# Designing a minibinder for a UspA domain

How does a small protein hold a surface that mixes exposed backbone, greasy side chains and charges of both signs? The site on this UspA domain-containing protein from Actinomycetes has all three, so a partner must pair with a strand, cover leucines and accommodate neighbouring acids and bases.

The target sequence: MTVLTAIAEGREGDHALTAGIAEARLLGTDLVLVNLRLSALDRSGVPEDPRTTVVERSGPGDRDPVDAVLDEIEARPDVDRLVIGLRRRSPVGKALLGSVSQRLLLESPVPVVAVKPPA

The starting binder, 65 residues long: MVEIEIDEETDTIYLRKDGYTFEAPLPPPDRITANGNVGDASEATKREFREAFEEGLRRVEEANQ

Backbone model:
């Protein structure tokens, strides 16, 4: 069983990472991080437990970010959950869905946990 | 048109069209868990579901004012 987490740019991605680790621990699964950033993920933030795999981008000309995530889910039949981040519009505020997050929520073949970052 | 249903007792939005469904609790303060099978639909149908989801969110926001 595996939790897969999409790591977007910025704080949204940082919070998705935290939530992905928490979800994998709750479910007792391995973790896959799909890095949507153009720079490599800092491995110092990657846990030893759960067992974690990082999938990096293939450069600036890589696939559409949504397709990158969905292709990895389809390639991995043991993925049970997708974790993504939401963007907080204001400190008091509403969660916002960017176009990548909205598409992943609606199109994922597995349940999606979307988390709003702390204020 | 995608059918939009909001169940205020469970704070859940449901979207339905042509055997496709999507459901998510609303409004979660920090977390949503969403389920559905819309990913199997045509691009036109996926766009309709995205528009319906945005409309559902607008309705929930208006109800809370």

All structures here come from models, and every effect on binding is a prediction from assessing them, not a measurement. Replacements are always in the binder, and each design is compared with the parent sequence, the best found up to that point.

## The pairing strand and its surroundings

What happens with P29→D and N35→S? Loop residue P29 makes a backbone hydrogen bond to target K116, while N35, on the strand that pairs with the target, grazes target P111. Predicted affinity increases, and this becomes the parent sequence. D29 has no steady contact, but binder D30 now rests against K116 and S35 against P111. A closer fit at either spot could be responsible.

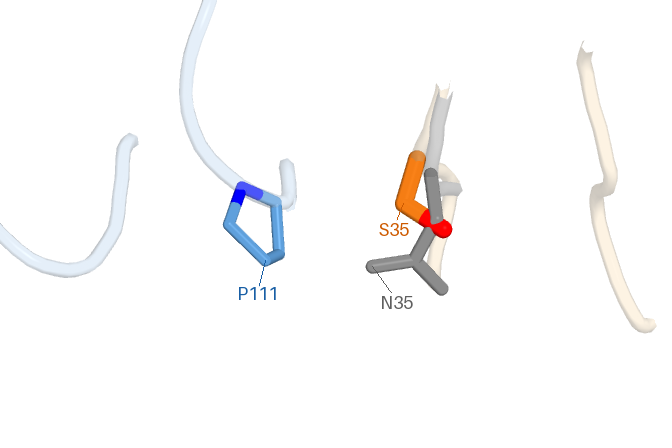
N35→S beside target P111, with the old side chain in gray, the new one in orange and target residues in blue. These views use one predicted model apiece and draw its polar contacts as dashes; a bond that most other predictions lack is treated as absent in the text.

What about D30→G with E51→R? D30 lies against target K116 and hydrogen-bonds to it backbone to backbone; helix residue E51 has no steady partner. Predicted affinity is about the same, so the parent sequence stays. G30 only brushes target A114, V115 and K116, and R51 finds no partner, suggesting that neither original side chain is essential.

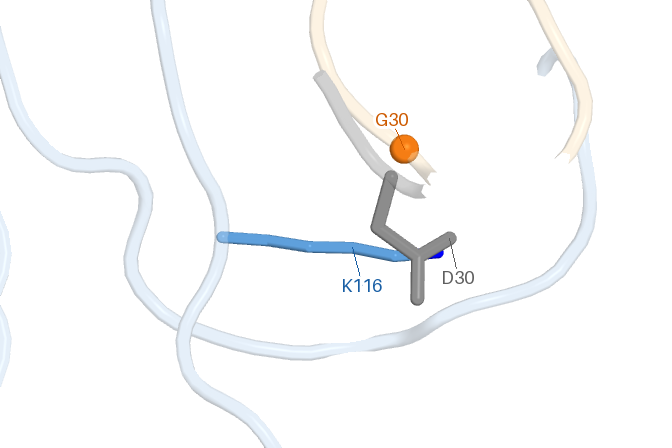
D30→G next to target K116.

How do A34→Y, S35→M and E61→Q fare? A34 pairs with the backbone of target V112, S35 touches target P111, and loop residue E61 forms a salt bridge with target R89. The modelled interface deteriorates sharply. Y34 keeps the pairing and reaches target L105 and A114, and M35 still meets P111, but Q61 loses the bridge and binder D30 its packing on target K116. Added bulk may strain the strand, though the lost contacts could also matter.

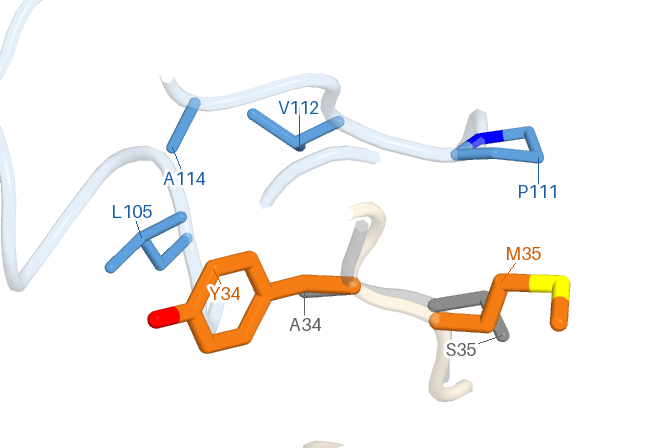
A34→Y and S35→M with target L105, P111, V112 and A114.

## The hydrophobic patch and its charged rim

What follows from L15→A, E54→P and E61→R? Strand residue L15 skims target L106, helix residue E54 touches and hydrogen-bonds to target Q102, and E61 bridges to target R89. This is expected to be a far weaker binder, and no reliable bound arrangement emerges. Each replacement is suspect: alanine could hollow out the binder's core, proline disrupts helices, and R61 would face a like charge.

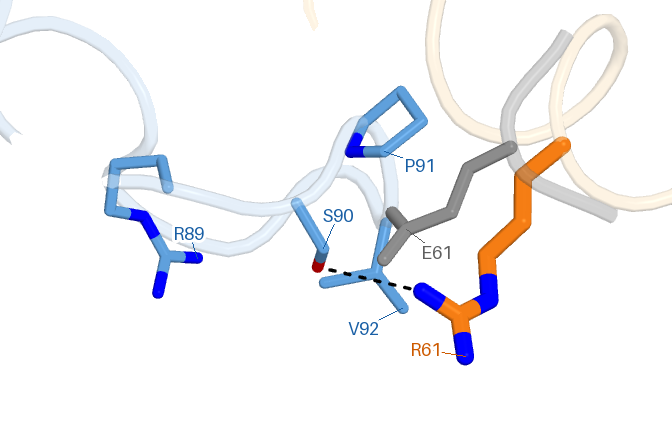
E61→R near target R89, S90, P91 and V92.

And F22→D with E61→Q? The ring of strand residue F22 covers target L105 and L106, while E61 pairs with target R89. Predicted affinity decreases steeply, and the model cannot place the binder with confidence. Burying a carboxylate against leucines is costly, which makes D22 the likelier cause, although it is not tested alone.

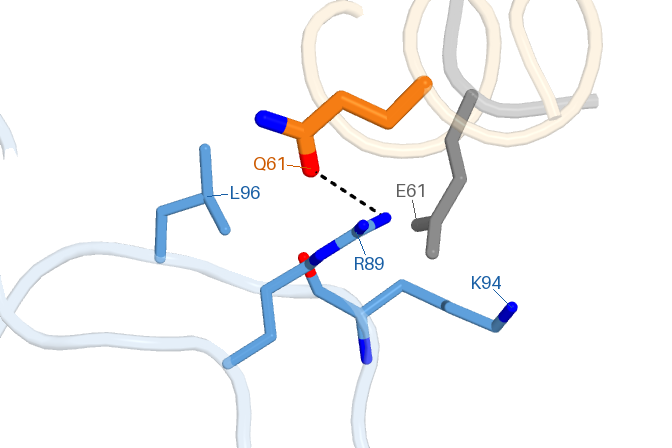
E61→Q near target R89, K94 and L96.

What do R31→F and K46→M do? Loop residue R31 lies on target V113 and bridges to target E23; helix residue K46 both touches and bridges to target E107. The modelled interface deteriorates. F31 contacts target V113 and V115, and M46 still touches E107, but both salt bridges disappear, as does binder D30's packing on target K116. Hydrophobic contact seems a poor exchange for these charge pairs.

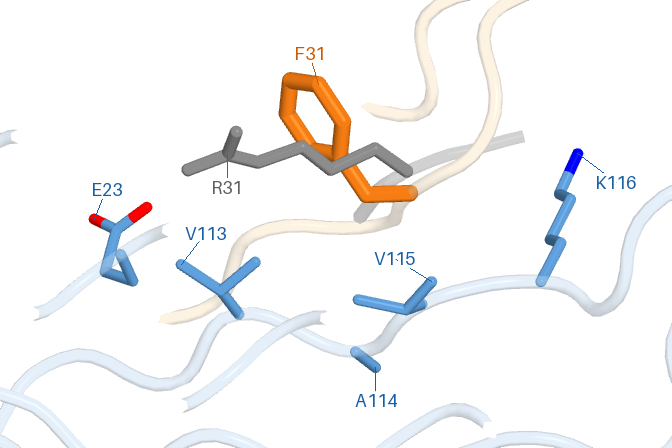
R31→F among target E23, V113, A114, V115 and K116.

How about R31→H with G39→K? R31 again starts on target E23 and V113, and loop residue G39 scarcely reaches target L106 and E107. The result is expected to be a weaker binder. H31 touches target V113 and V115 without bridging to E23. K39 settles against E107 and target P109, while binder K46 loses its bridge to E107 and D30 its packing on target K116. The new lysine may merely displace an existing partner.

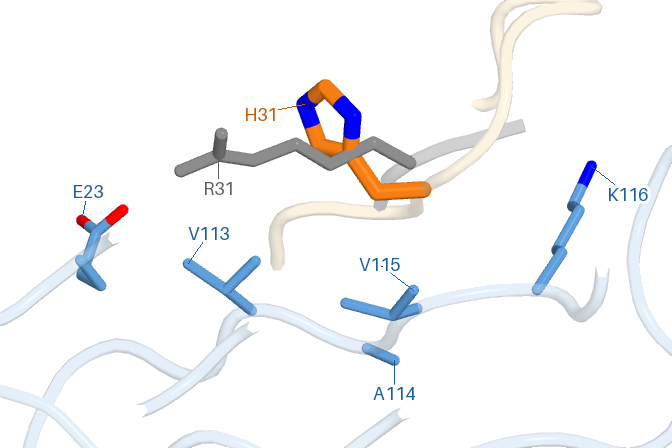
R31→H with target E23, V113, A114, V115 and K116.

What comes of F22→L, I32→L and E61→T? F22 spans target L105 and L106, strand residue I32 touches target L86 and pairs with target A114, and E61 bridges to target R89. Predicted affinity decreases. L22 reaches only L106; L32 keeps its backbone bond but shifts from L86 to L105 and A114; T61 hardly meets R89. Binder T33 gains contact with target V113, yet the loss suggests that side-chain shape may matter as well as greasiness.

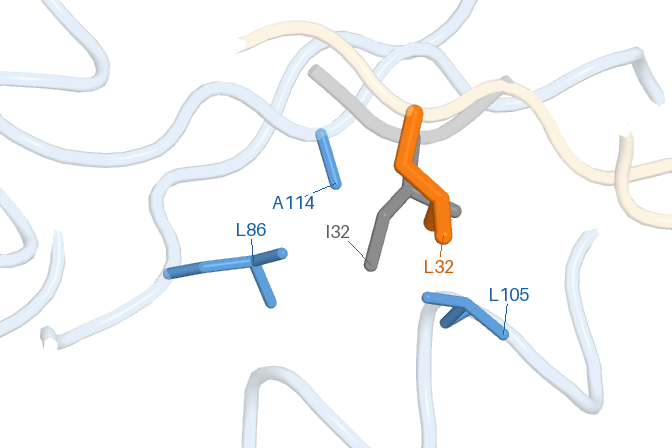
I32→L beside target L86, L105 and A114.

What is the effect of D30→E and G39→L? D30 contacts target K116 through packing and a backbone bond, and G39 sits at the fringe of target L106 and E107. The modelled interface deteriorates. E30 keeps its contacts and adds a salt bridge to target R88, L39 meets target E107 and P109, and binder E61 packs against target R89, though binder S35 leaves target P111. These gains do not explain the decline, but both replacements of G39 accompany losses, so the loop may need glycine's flexibility.

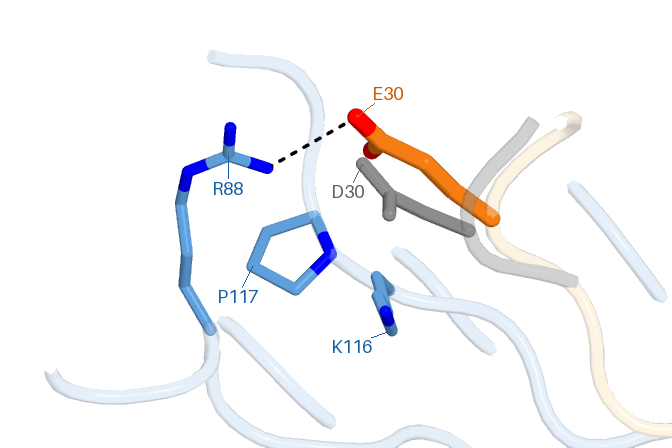
D30→E with target R88, K116 and P117.

Now, what of I32→W and F53→K? I32 rests on target L86 and bonds to the backbone of target A114, while helix residue F53 covers target L97 and L105. This is expected to be a much weaker binder, with no dependable docked structure. Tryptophan may be too large for the strand position, and lysine would bring charge into a greasy patch.

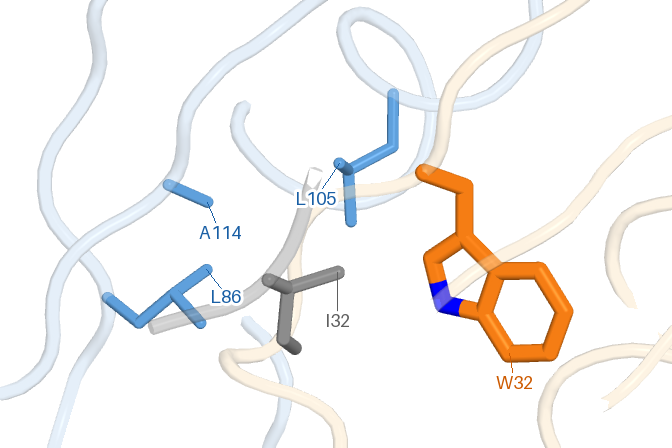
I32→W, with the variant laid onto the earlier design's pose, beside target L86, L105 and A114.

## The helix face and the tail

Where do D30→G, F53→H and E61→P lead? D30 contacts target K116, F53 lies on target L97 and L105, and E61 bridges to target R89. Predicted affinity increases, and all three enter the parent sequence. G30 retains the backbone bond to K116, and H53 hydrogen-bonds to target Q102 while touching target L106. P61 has no steady partner, but binder E54 takes over R89 and binder N64 makes a backbone hydrogen bond to K116; S35 loses its packing on target P111. Histidine may suit this partly polar spot, and proline may redirect the tail. The bridge from position 61 is evidently dispensable here.

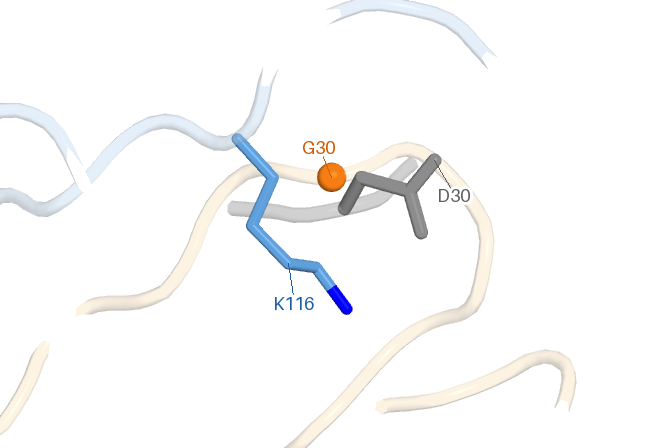
D30→G beside target K116.

What happens with V38→A and R50→T? Loop residue V38 just grazes target L106. Helix residue R50 lies on L106 and bridges to target E107, despite the nearby positive charge of target R103. The modelled interface deteriorates severely, leaving the binder's placement uncertain. Threonine probably cannot match arginine's reach and is less comfortable in a helix, though A38 may contribute too.

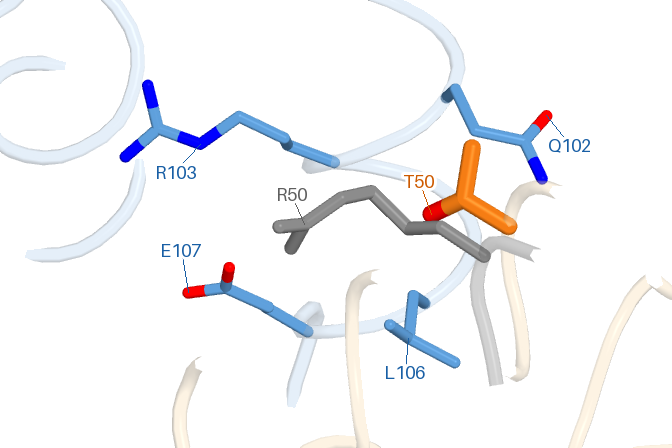
R50→T with target Q102, R103, L106 and E107.

How do R31→M, E62→Q and Q65→F compare? R31 holds target E23 and V113, E62 has no steady partner, and terminal Q65 touches and hydrogen-bonds to target R89. Predicted affinity decreases. F65 spreads over target L86, R89, L97 and K116 and bonds to the R89 backbone, while Q62 stays unengaged. M31 keeps only V113, and the bonds from binder E54 to R89 and binder N64 to K116 vanish. Every design replacing R31 loses E23 and fares worse, which implicates that bridge without isolating it.

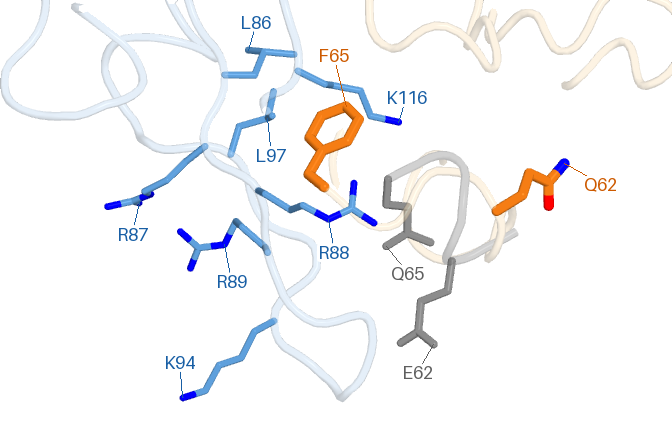
Q65→F and E62→Q with target L86, R87, R88, R89, K94, L97 and K116.

What about P25→R and E54→T? Strand residue P25 has no steady target contact; E54 bridges to target R89 and hydrogen-bonds to target Q102. This is expected to be a stronger binder and becomes the parent sequence. T54 keeps the Q102 bond but gives up the bridge, and R25 gains no steady partner. The contacts leave the improvement unexplained.

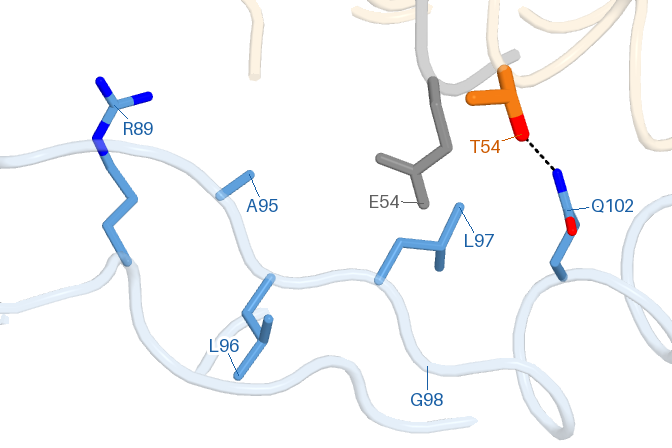
E54→T with target R89, A95, L96, L97, G98 and Q102.

What results from R50→E and P61→D? R50 lies across target Q102 and L106, makes a backbone hydrogen bond to Q102, and bridges to target E107 close to target R103. P61 has no steady partner. The modelled interface deteriorates. E50 preserves the packing and hydrogen bond but now faces a like charge in E107, a plausible penalty. D61 finds no partner, binder R31 lies near positive target R81, and binder Q65 loses its backbone bond to target K116.

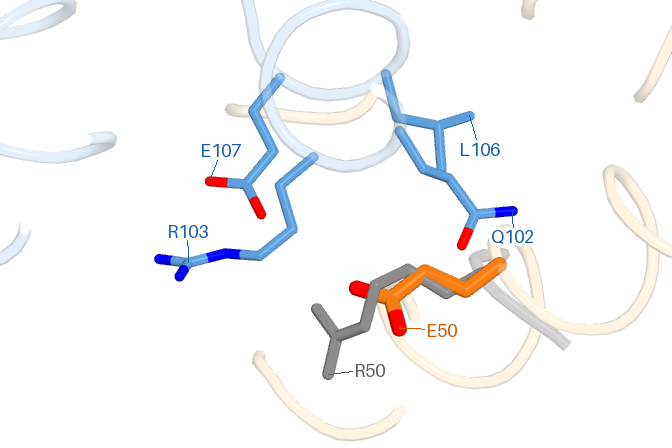
R50→E among target Q102, R103, L106 and E107.

And if R50→E comes with H53→F? R50 starts with the same contacts, and H53 bonds to target Q102 and touches target L106. Predicted affinity is essentially unchanged, so the parent sequence stands. E50 still neighbours target E107 but now bridges to target R103. F53 covers target L97, Q102, L105 and L106, and binder L57 joins it on L97. These gains may offset the repulsion and the loss of binder Q65's bond to target K116.

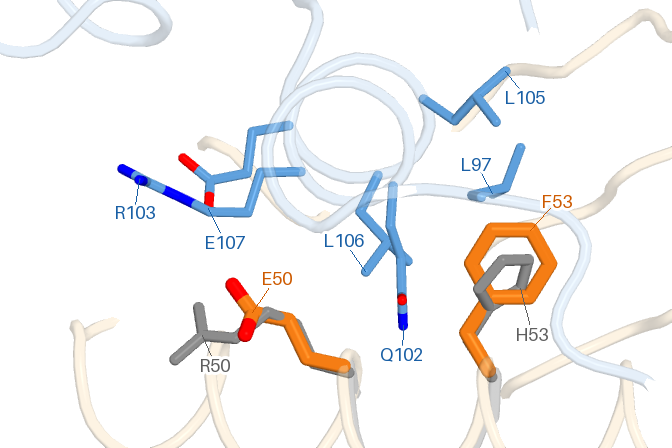
R50→E and H53→F with target L97, Q102, R103, L105, L106 and E107.

What do H53→F and T54→E give? Both old residues hydrogen-bond to target Q102, and H53 also touches target L106. The modelled interface holds about level, and neither replacement is kept. E54 maintains the Q102 bond, F53 lies on target L97, L105 and L106, and binder L57 reaches L97. Broader hydrophobic cover seems able to stand in for histidine's hydrogen bond.

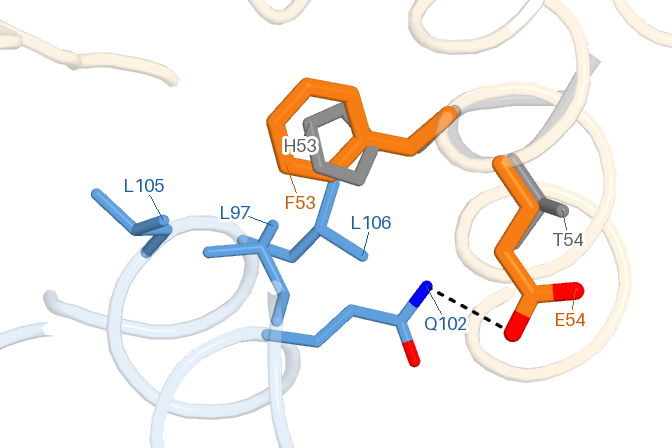
H53→F and T54→E with target L97, Q102, L105 and L106.

How does the combination of R50→E, T54→E and P61→D behave? R50 engages target Q102, L106 and E107, T54 bonds to Q102, and P61 has no steady contact. Predicted affinity decreases greatly. D61 bridges to target R89 and binder L57 touches target L97, but E50 faces E107 and E54 scarcely reaches Q102. Binder H53 loses both its contacts, and Q65 its bond to target K116. Only T54→E separates this from the earlier, milder R50→E and P61→D design, so glutamates a helical turn apart may repel each other and unsettle this face.

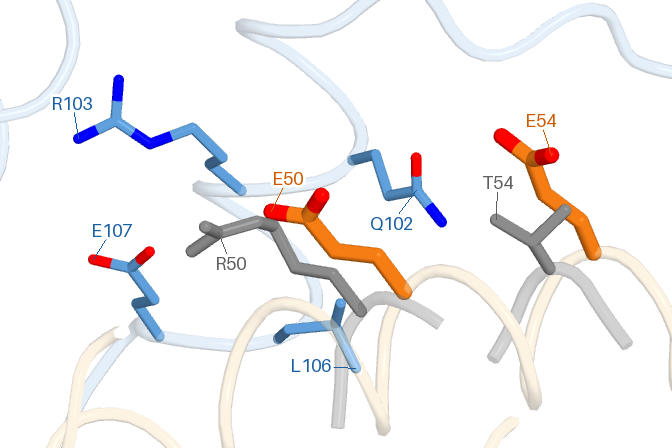
R50→E and T54→E with target Q102, R103, L106 and E107.

## The whole interface

The best design overall carries P25→R, P29→D, D30→G, N35→S, F53→H, E54→T and E61→P. It has a confidently modelled interface and is expected to be a far stronger binder than the start.

Its sequence: MVEIEIDEETDTIYLRKDGYTFEARLPPDGRITASGNVGDASEATKREFREAHTEGLRRVPEANQ

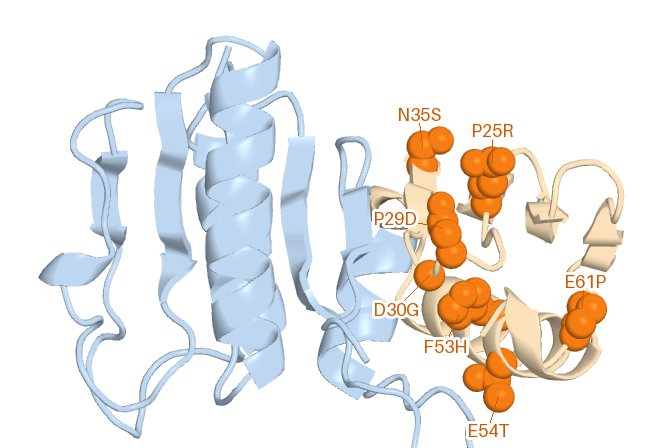
The final complex, with the target in pale blue, the binder in pale orange and side chains that differ from the start as orange spheres.

What, then, does this target want? The predictions favor a strand with modest side chains, binder I32 and A34, pairing with target A114 and V112, and an aromatic F22 over target L105 and L106. They favor long, positive side chains at the rim: binder R31 for target E23, and K46 and R50 for target E107. Target Q102 suits hydrogen-bonding partners such as binder H53 and T54, although phenylalanine also serves at 53. In the tail following P61, binder E62 and Q65 make backbone hydrogen bonds to target R89, and Q65 also to target K116.

With the caution that replacements always come in groups, the predictions argue against charge on the leucine patch, bulk along the pairing strand, large residues at binder position 39, proline within the helix, and clustered acids near target E107. An added contact often fails to compensate for the ones it disturbs.